# Antibody Fv variants against the antitoxin VbhA domain-containing protein

Target, the antitoxin VbhA domain-containing protein: MNVHSRRPDRSPEAIEKRRKAVEQARAANIRQGYVHDPVLEAANARYVAGDITTEEFREEMLARFKRA

Starting Fv, numbered sequentially along each chain: VH: EVQLVESGGGLVQPGGSLRLSCAASGFTFSSYSMNWVRQAPGKGLEWVGEILSKVNGGTTHYAESVKGRFTISRDDSKNSLYLQMNSLKTEDTAVYYCARNNLRGSSTSDSDYPMNPWGQGTTVTVSS VL: DIVMTQTPLSLSVTPGQPASISCKSSQSLQDYLRTNLLNWVLQKPGQSPQRLIYEASNRFSGVPDRFSGSGSGTDFTLKISRVEAEDVGVYYCMQLFSLETFGQGTKLEIK

A model of the two together, with the target as the first chain:
Amino acid sequence: MNVHSRRPDRSPEAIEKRRKAVEQARAANIRQGYVHDPVLEAANARYVAGDITTEEFREEMLARFKRA
Amino acid sequence: EVQLVESGGGLVQPGGSLRLSCAASGFTFSSYSMNWVRQAPGKGLEWVGEILSKVNGGTTHYAESVKGRFTISRDDSKNSLYLQMNSLKTEDTAVYYCARNNLRGSSTSDSDYPMNPWGQGTTVTVSS
Amino acid sequence: DIVMTQTPLSLSVTPGQPASISCKSSQSLQDYLRTNLLNWVLQKPGQSPQRLIYEASNRFSGVPDRFSGSGSGTDFTLKISRVEAEDVGVYYCMQLFSLETFGQGTKLEIK
Repeated sequence: MNVHSRRPDRSPEAIEKRRKAVEQARAANIRQGYVHDPVLEAANARYVAGDITTEEFREEMLARFKRA
Repeated sequence: EVQLVESGGGLVQPGGSLRLSCAASGFTFSSYSMNWVRQAPGKGLEWVGEILSKVNGGTTHYAESVKGRFTISRDDSKNSLYLQMNSLKTEDTAVYYCARNNLRGSSTSDSDYPMNPWGQGTTVTVSS
Repeated sequence: DIVMTQTPLSLSVTPGQPASISCKSSQSLQDYLRTNLLNWVLQKPGQSPQRLIYEASNRFSGVPDRFSGSGSGTDFTLKISRVEAEDVGVYYCMQLFSLETFGQGTKLEIK
């Protein structure tokens, strides 16, 4: 059984790239009226760390955001 | 109905200063980020800068062409947006528009995305 | 800086015929959730600009459904299925990925 077959890269370079991507999107959302959302920010932290994939993240957020 | 009315444009010499105002009505001004956009004669649209809503920190950002010379501020009690322009150059000659951003949230409707959240513009001419 | 390039810069269209405007960005406008941070704006003659499309493909309230947006990443298209006289003006694409940048505009005329 391959429990890590879909795990994101956890190298410092990959983590930094995901952190910058989250920061970019937060800045763009804030310009459009986004207010701090602890659930979204907790998911962001897991995405940055490589604990969840982009697809897992999108699935989690679809239930919260109709247009995100 | 959403209305934005710019004022304060005029003729100014290079190196001079001018302060533009934008009066807002028909929406909860304090909830929205606001922008300044300009259009030089015969040219396209150019983003000048933004100011975020207070709940999002009220911070400002500027195009490189105006950074350090222009300052955006807002007064939510007066539903007003301002653009202080210092050290003006001839290339700052333009019609200046204020524009409202949309509200983006977890639940939005078409009413949060109006087509015409722009003012009519005010003309600034920088000429020696 | 993100450069936005529109083609054509000008087009003349017979009323009732379709029109298509291309917008290309110097880098991807797709965020980490795959949202495309691109808007389309129209400036009719003698008027202030008005918004048409947000997030590449969504119409702002009140925009007729003959306007449609498509594309992702770096390549985007605005289409008008049947051009009407009121559609005359200059169309701009605008990125919101990193601050804001307009394309140079596409002038639409009726012939």

The structures and binding effects described here are computed predictions, and experiments might show something different.

## CDR-L1 and the VL framework

The first variant, VL R34N, ranks about level with the starting design. The arginine forms a salt bridge with target E55 but also lies near the positive charge of target R58, whereas asparagine only grazes R58. Losing an attraction and a repulsion together may leave little net change. The starting design remains the template, the best design so far and the one that receives the next mutation.

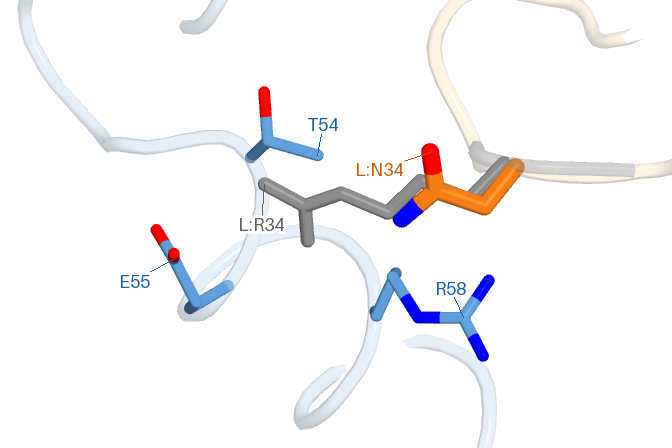
VL R34N, with the old side chain in gray, the new one in orange, and target T54, E55 and R58 in blue. Dashes in these pictures mark polar contacts in a single prediction; the discussion ignores those that don't recur across predictions.

VL Y32I also ranks about the same as the template. This CDR-L1 tyrosine rests against a largely hydrophobic patch of target A21, V22, A25, Y47 and F57, and hydrogen-bonds to target N44. Isoleucine gives up Y47 and N44, keeps the rest and adds a hydrogen bond from its backbone to target R58, while neighboring VL L33 trades target F57 for F65. A branched hydrophobic side chain seems to cover enough of the patch, but with no gain, the tyrosine stays.

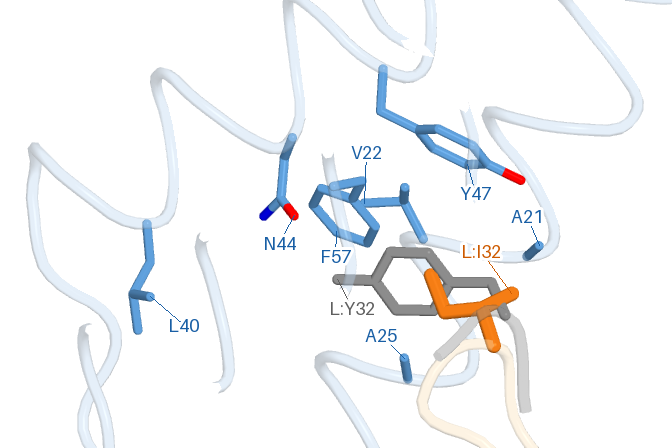
VL Y32I among target A21, V22, A25, N44, Y47 and F57.

The framework mutation VL Y54S leaves the ranking essentially unchanged and is not kept. Neither residue holds a steady contact with the target. Elsewhere, the hydrogen bond between the backbones of VH R104 and target Q32 disappears, apparently at little cost.

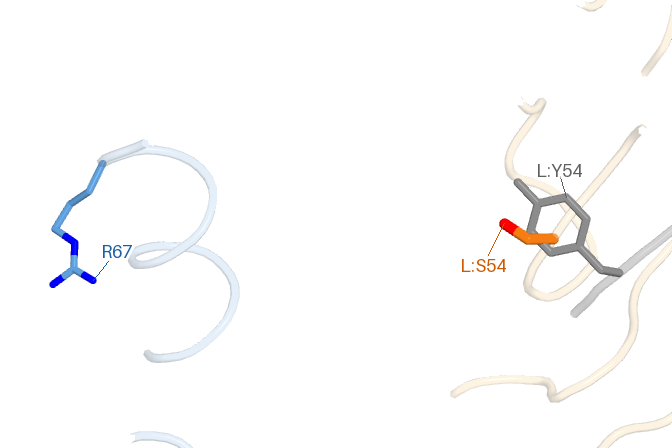
VL Y54S shown with target R67.

With VL Y32M, the Fv is expected to be a weaker binder. Its modelled pose is too uncertain to say what becomes of the tyrosine's contacts. Since isoleucine is tolerated here, being hydrophobic appears insufficient, and the greater flexibility of methionine may count against it.

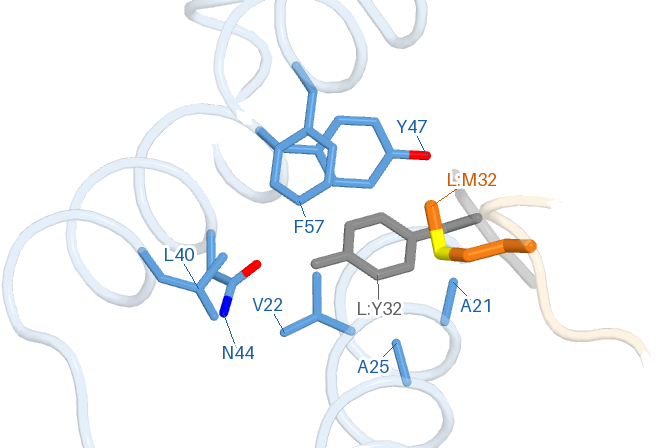
VL Y32M with target A21, V22, A25, N44, Y47 and F57.

## The VH loops and CDR-L1

VH L103F makes no appreciable difference to the ranking. The CDR-H3 leucine lies against target G33, while phenylalanine only brushes target Q32. The larger ring seems to find no extra surface to cover, and the template keeps leucine.

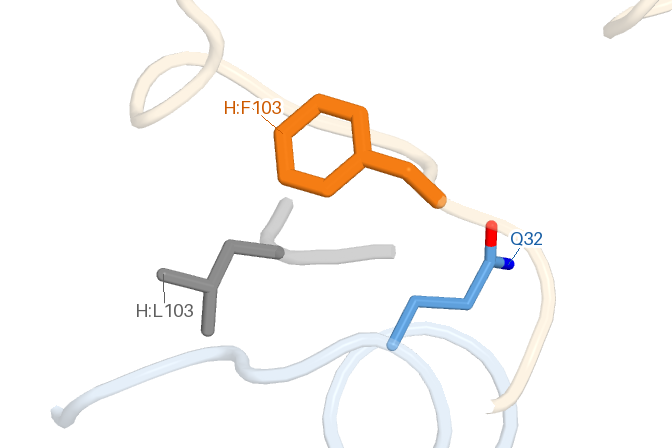
VH L103F near target Q32, with the old binder laid onto the new pose.

VH S33E, in CDR-H1, ranks alongside the template. Serine touches target R31 and hydrogen-bonds to its backbone. Glutamate leans on target I30 instead and, despite its charge, makes no salt bridge with R31. Around it, VH N101 moves its hydrogen bond from the backbone of R31 to that of I30, VH N56 loses its bond to the backbone of target Y34, and VL D31 meets target A25. These gains and losses may roughly cancel, and serine stays.

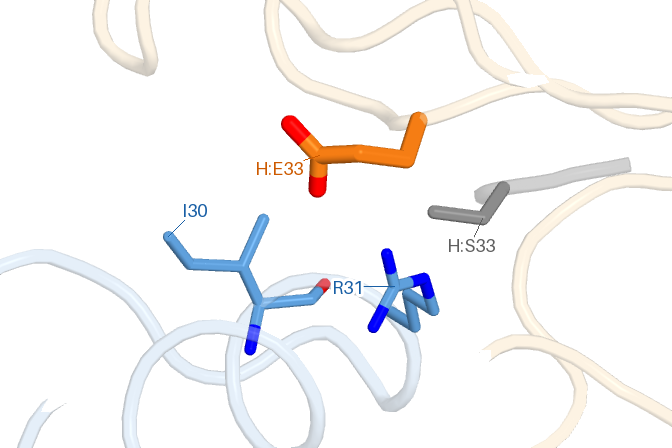
VH S33E beside target I30 and R31.

Predicted binding holds about steady with VL R34W. Tryptophan replaces the salt bridge to target E55 and the repulsion from target R58 with broad contact across T54, E55 and R58. VH N102 also gains a backbone hydrogen bond with target G33, and VL D31 touches target A25. Arginine, asparagine and tryptophan all rank alike here, a reminder that added contacts need not improve a design. The template is unchanged.

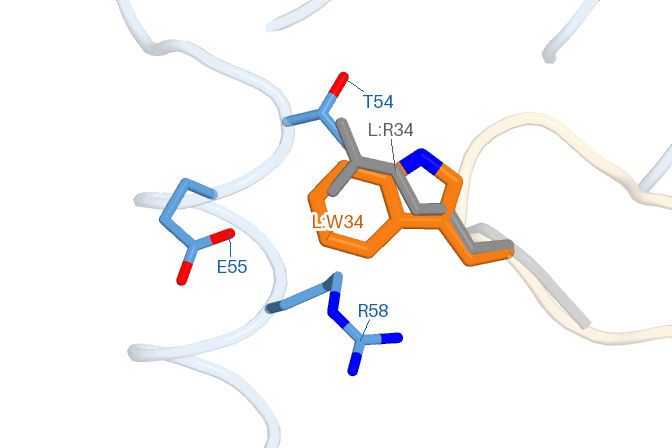
VL R34W against target T54, E55 and R58.

VH G105F ranks higher and becomes the template. Glycine, which has no side chain, makes no lasting contact from this CDR-H3 position. Phenylalanine reaches target N29, Y34 and F65. The likely benefit is that its ring buries surface that glycine leaves uncovered, with aromatic neighbors that suit a flat, nonpolar group.

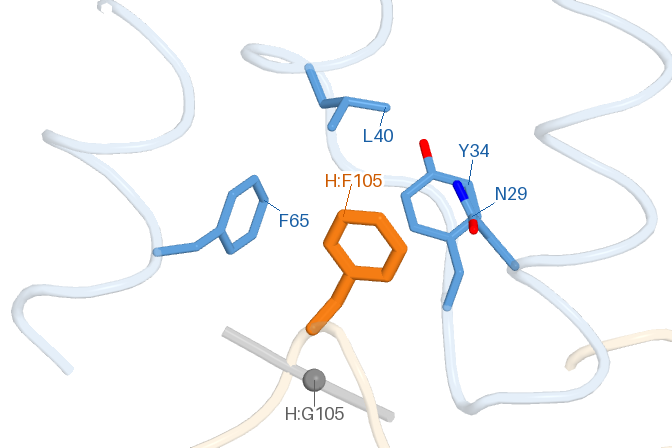
VH G105F among target N29, Y34, L40 and F65.

## CDR-L3 and CDR-L1

Adding VL E100P gives what is expected to be a stronger binder, and the mutation is carried forward. Neither glutamate nor proline has a steady contact with the target, so contacts do not explain the gain. Proline restricts the backbone and might steady CDR-L3, or removing the negative charge might help.

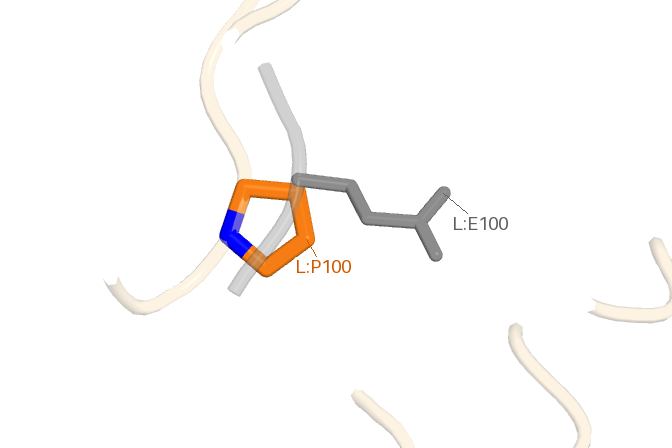
VL E100P, with no target residue close enough to be drawn.

VL F97L ranks far lower than the new template. Phenylalanine lies against target Q24 and hydrogen-bonds to it through the CDR-L3 backbone, while leucine keeps the contact without the bond. The ring may offer a fit, or support a loop shape, that a smaller branched side chain cannot reproduce.

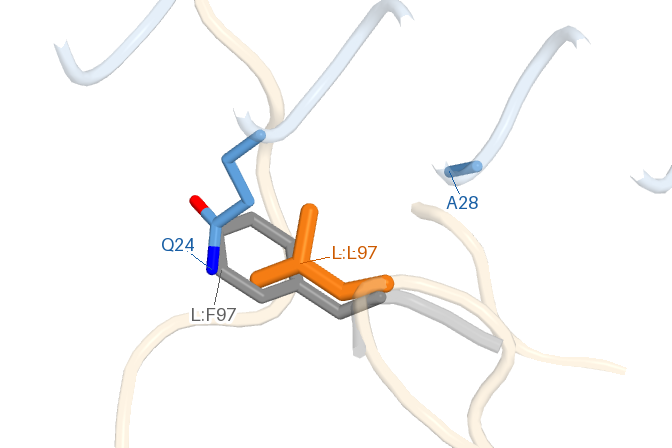
VL F97L next to target Q24 and A28.

A much weaker binder is expected from VL Y32R. Arginine preserves the hydrogen bond to target N44 and the contacts with Y47 and F57, but leaves target V22 and A25. VL F97 also loses its backbone bond to target Q24. The tolerated isoleucine keeps V22 and A25 while giving up N44, which suggests that fitting this nonpolar surface matters more than the hydrogen bond, and that a charge is costly here.

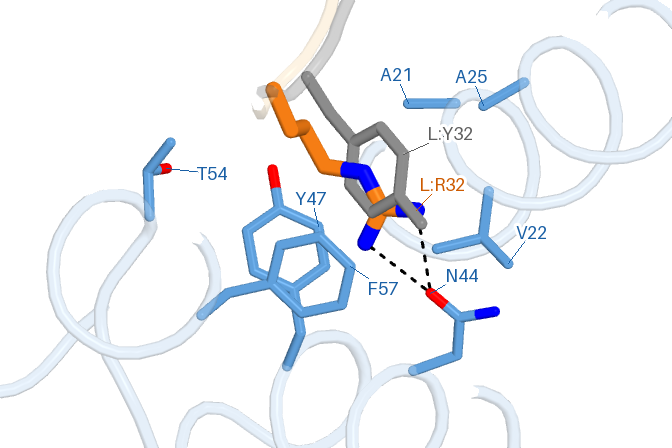
VL Y32R among target V22, A25, N44, Y47 and F57.

VL L37Y ranks higher and joins VH G105F and VL E100P in the template. Leucine only skims target Q24 and A28. The longer tyrosine settles against target A28 and N29 and hydrogen-bonds to N29, so it probably helps by combining reach with a polar tip. Elsewhere, VL D31 gains contact with target A25, and the bond from VH S33 to the backbone of target R31 reappears.

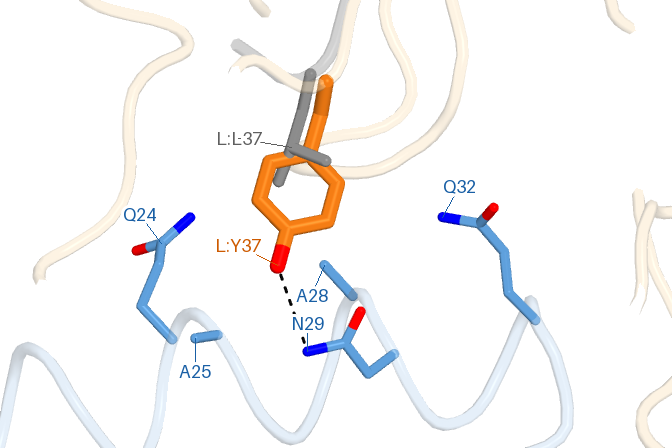
VL L37Y with target Q24, A25, A28, N29 and Q32.

On this template, VL F97Q ranks lower. Phenylalanine still rests on target Q24, whereas glutamine makes only glancing contact with Q24 and A28. VH F105 also loses touch with target G33, and VL R34 with target R58. The template itself now lacks the backbone bond to Q24, so loss of the ring is the more plausible explanation for both the leucine and glutamine results.

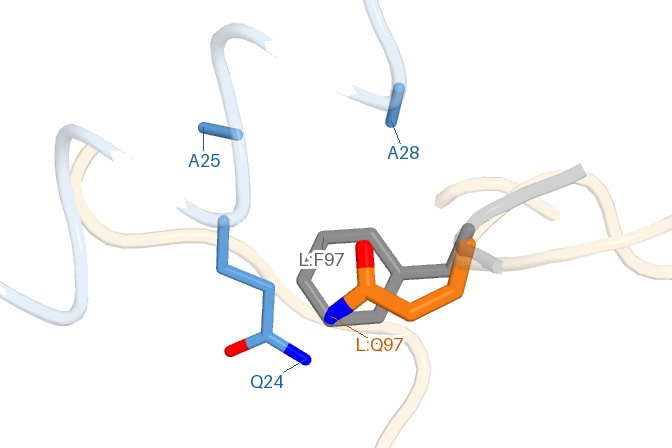
VL F97Q beside target Q24, A25 and A28.

## Around target N29, R31 and Q32

VH E50W is expected to bind much more weakly. The CDR-H2 glutamate forms a salt bridge with target R31, and tryptophan still touches that arginine but cannot balance its charge. Other contacts shift too. VL Y37 no longer rests on target N29, VH F105 exchanges target G33 for L40, VH L103 picks up G33, and VH S33 bonds to the backbone of target I30. The lost charge pair is the likeliest cause, perhaps compounded by the ring's bulk.

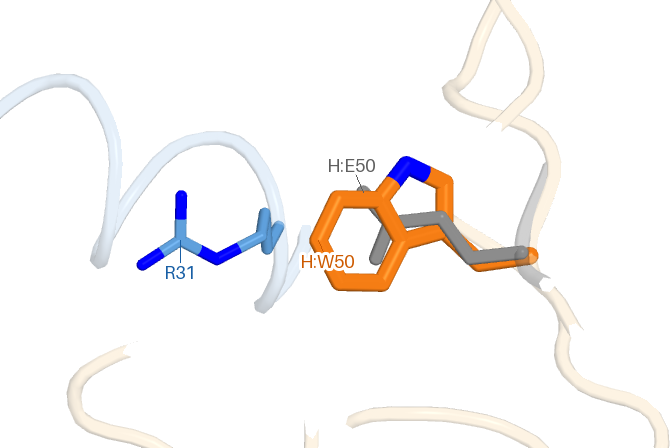
VH E50W next to target R31.

VH R104G ranks below the template. This CDR-H3 arginine hydrogen-bonds to target N29, lies along target Q32 and shares a backbone hydrogen bond with it. Glycine hardly reaches either residue, and adjacent VH F105 loses target F65. Because the backbone bond vanishes without penalty in VL Y54S, the side chain's contacts probably matter more.

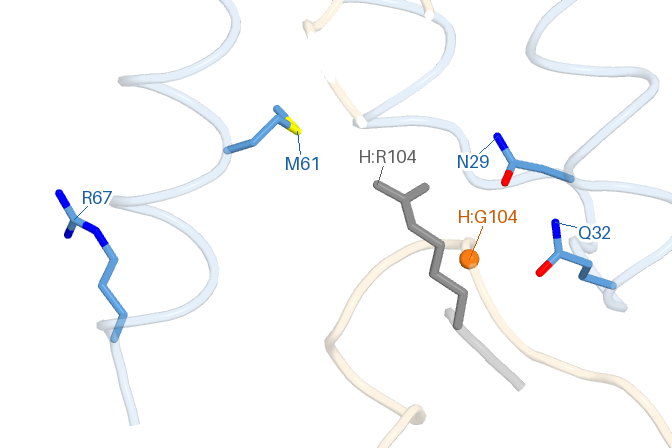
VH R104G with target N29, Q32, M61 and R67.

For VH R104L, the ranking falls far below the template. Leucine loses both of arginine's hydrogen bonds and retains only a faint contact with target Q32. Packing is also lost between VH S33 and target R31, VH F105 and target G33, and VL R34 and target R58. New contacts from VH N101, VH F105 and VL L99, to target Q32, L40 and R31 respectively, do not compensate. Together with glycine, this suggests that the site needs a long polar side chain, and that nonpolar bulk suits it less than no side chain at all.

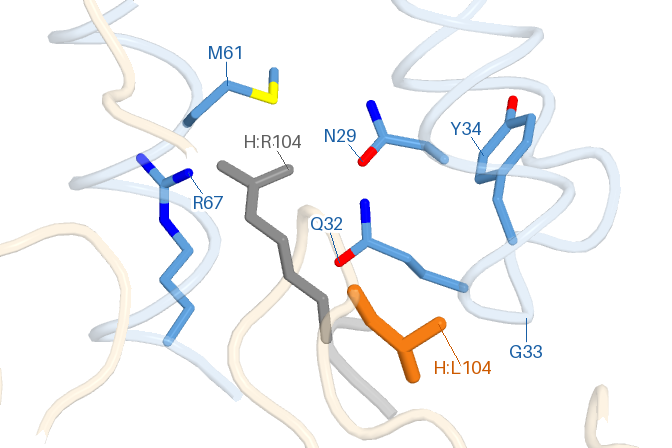
VH R104L near target N29, Q32, G33 and Y34.

VH S33T ranks on a par with the template. Threonine retains a hydroxyl and, like serine, touches target R31 and bonds to its backbone, which probably explains the tolerance. VH F105 loses contact with target F65 at no evident cost. Serine is kept.

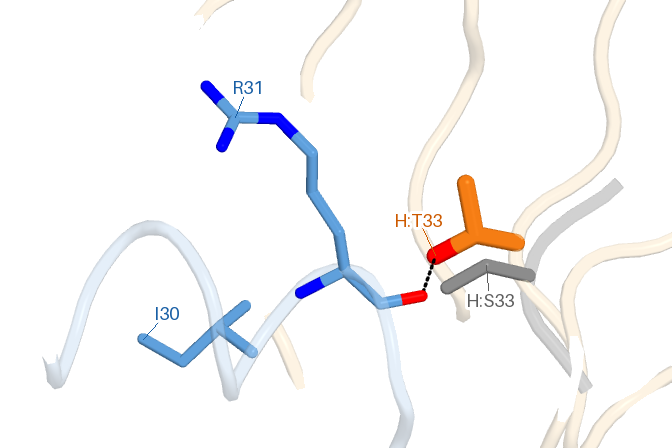
VH S33T beside target I30 and R31.

Little change in predicted binding follows from VL L99P, and it is not adopted. Leucine and proline both sit at the very edge of contact with target R31, so there may be little to lose, although VH L52 does part from target I30. The benefit of proline at VL position 100 does not extend to its neighbor.

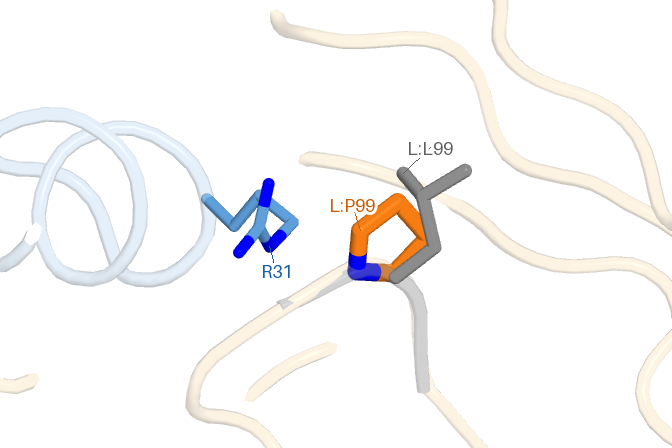
VL L99P near target R31.

## The whole interface

The best design carries VH G105F and VL L37Y/E100P. It ranks far higher than the starting Fv, and its interface is predicted with confidence.

Final Fv: VH: EVQLVESGGGLVQPGGSLRLSCAASGFTFSSYSMNWVRQAPGKGLEWVGEILSKVNGGTTHYAESVKGRFTISRDDSKNSLYLQMNSLKTEDTAVYYCARNNLRFSSTSDSDYPMNPWGQGTTVTVSS VL: DIVMTQTPLSLSVTPGQPASISCKSSQSLQDYLRTNYLNWVLQKPGQSPQRLIYEASNRFSGVPDRFSGSGSGTDFTLKISRVEAEDVGVYYCMQLFSLPTFGQGTKLEIK

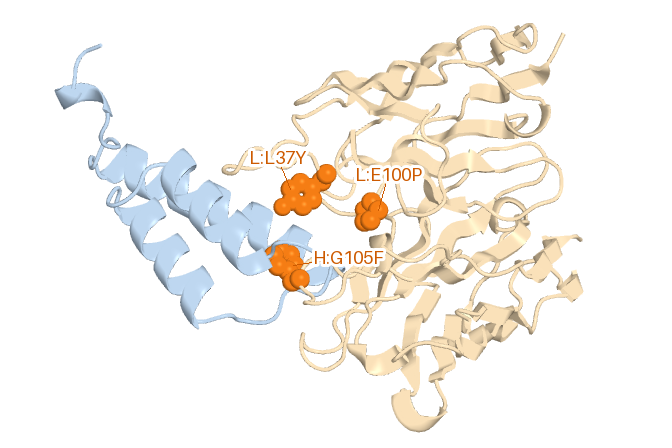
The final complex, with the target in pale blue, the binder in pale orange and the side chains that differ from the start as orange spheres.

The predictions favor aromatic side chains across this interface: VL Y32 on the hydrophobic patch around target V22, A25 and F57, VL Y37 at target A28 and N29, VL F97 on target Q24, and VH F105 by target Y34 and F65. They also favor two polar anchors, the acidic VH E50 paired with target R31, and the long, hydrogen-bonding VH R104 at target N29 and Q32. Proline is preferred over glutamate at VL position 100, although it makes no steady contact.

VH positions 33 and 103 and VL positions 34, 54 and 99 accept the replacements tried without predicted gain, and VL Y32 tolerates isoleucine. The changes to avoid, according to the predictions, are arginine or methionine at VL Y32, loss of the ring at VL F97, a bulky neutral residue in place of VH E50, and a missing or nonpolar side chain at VH R104.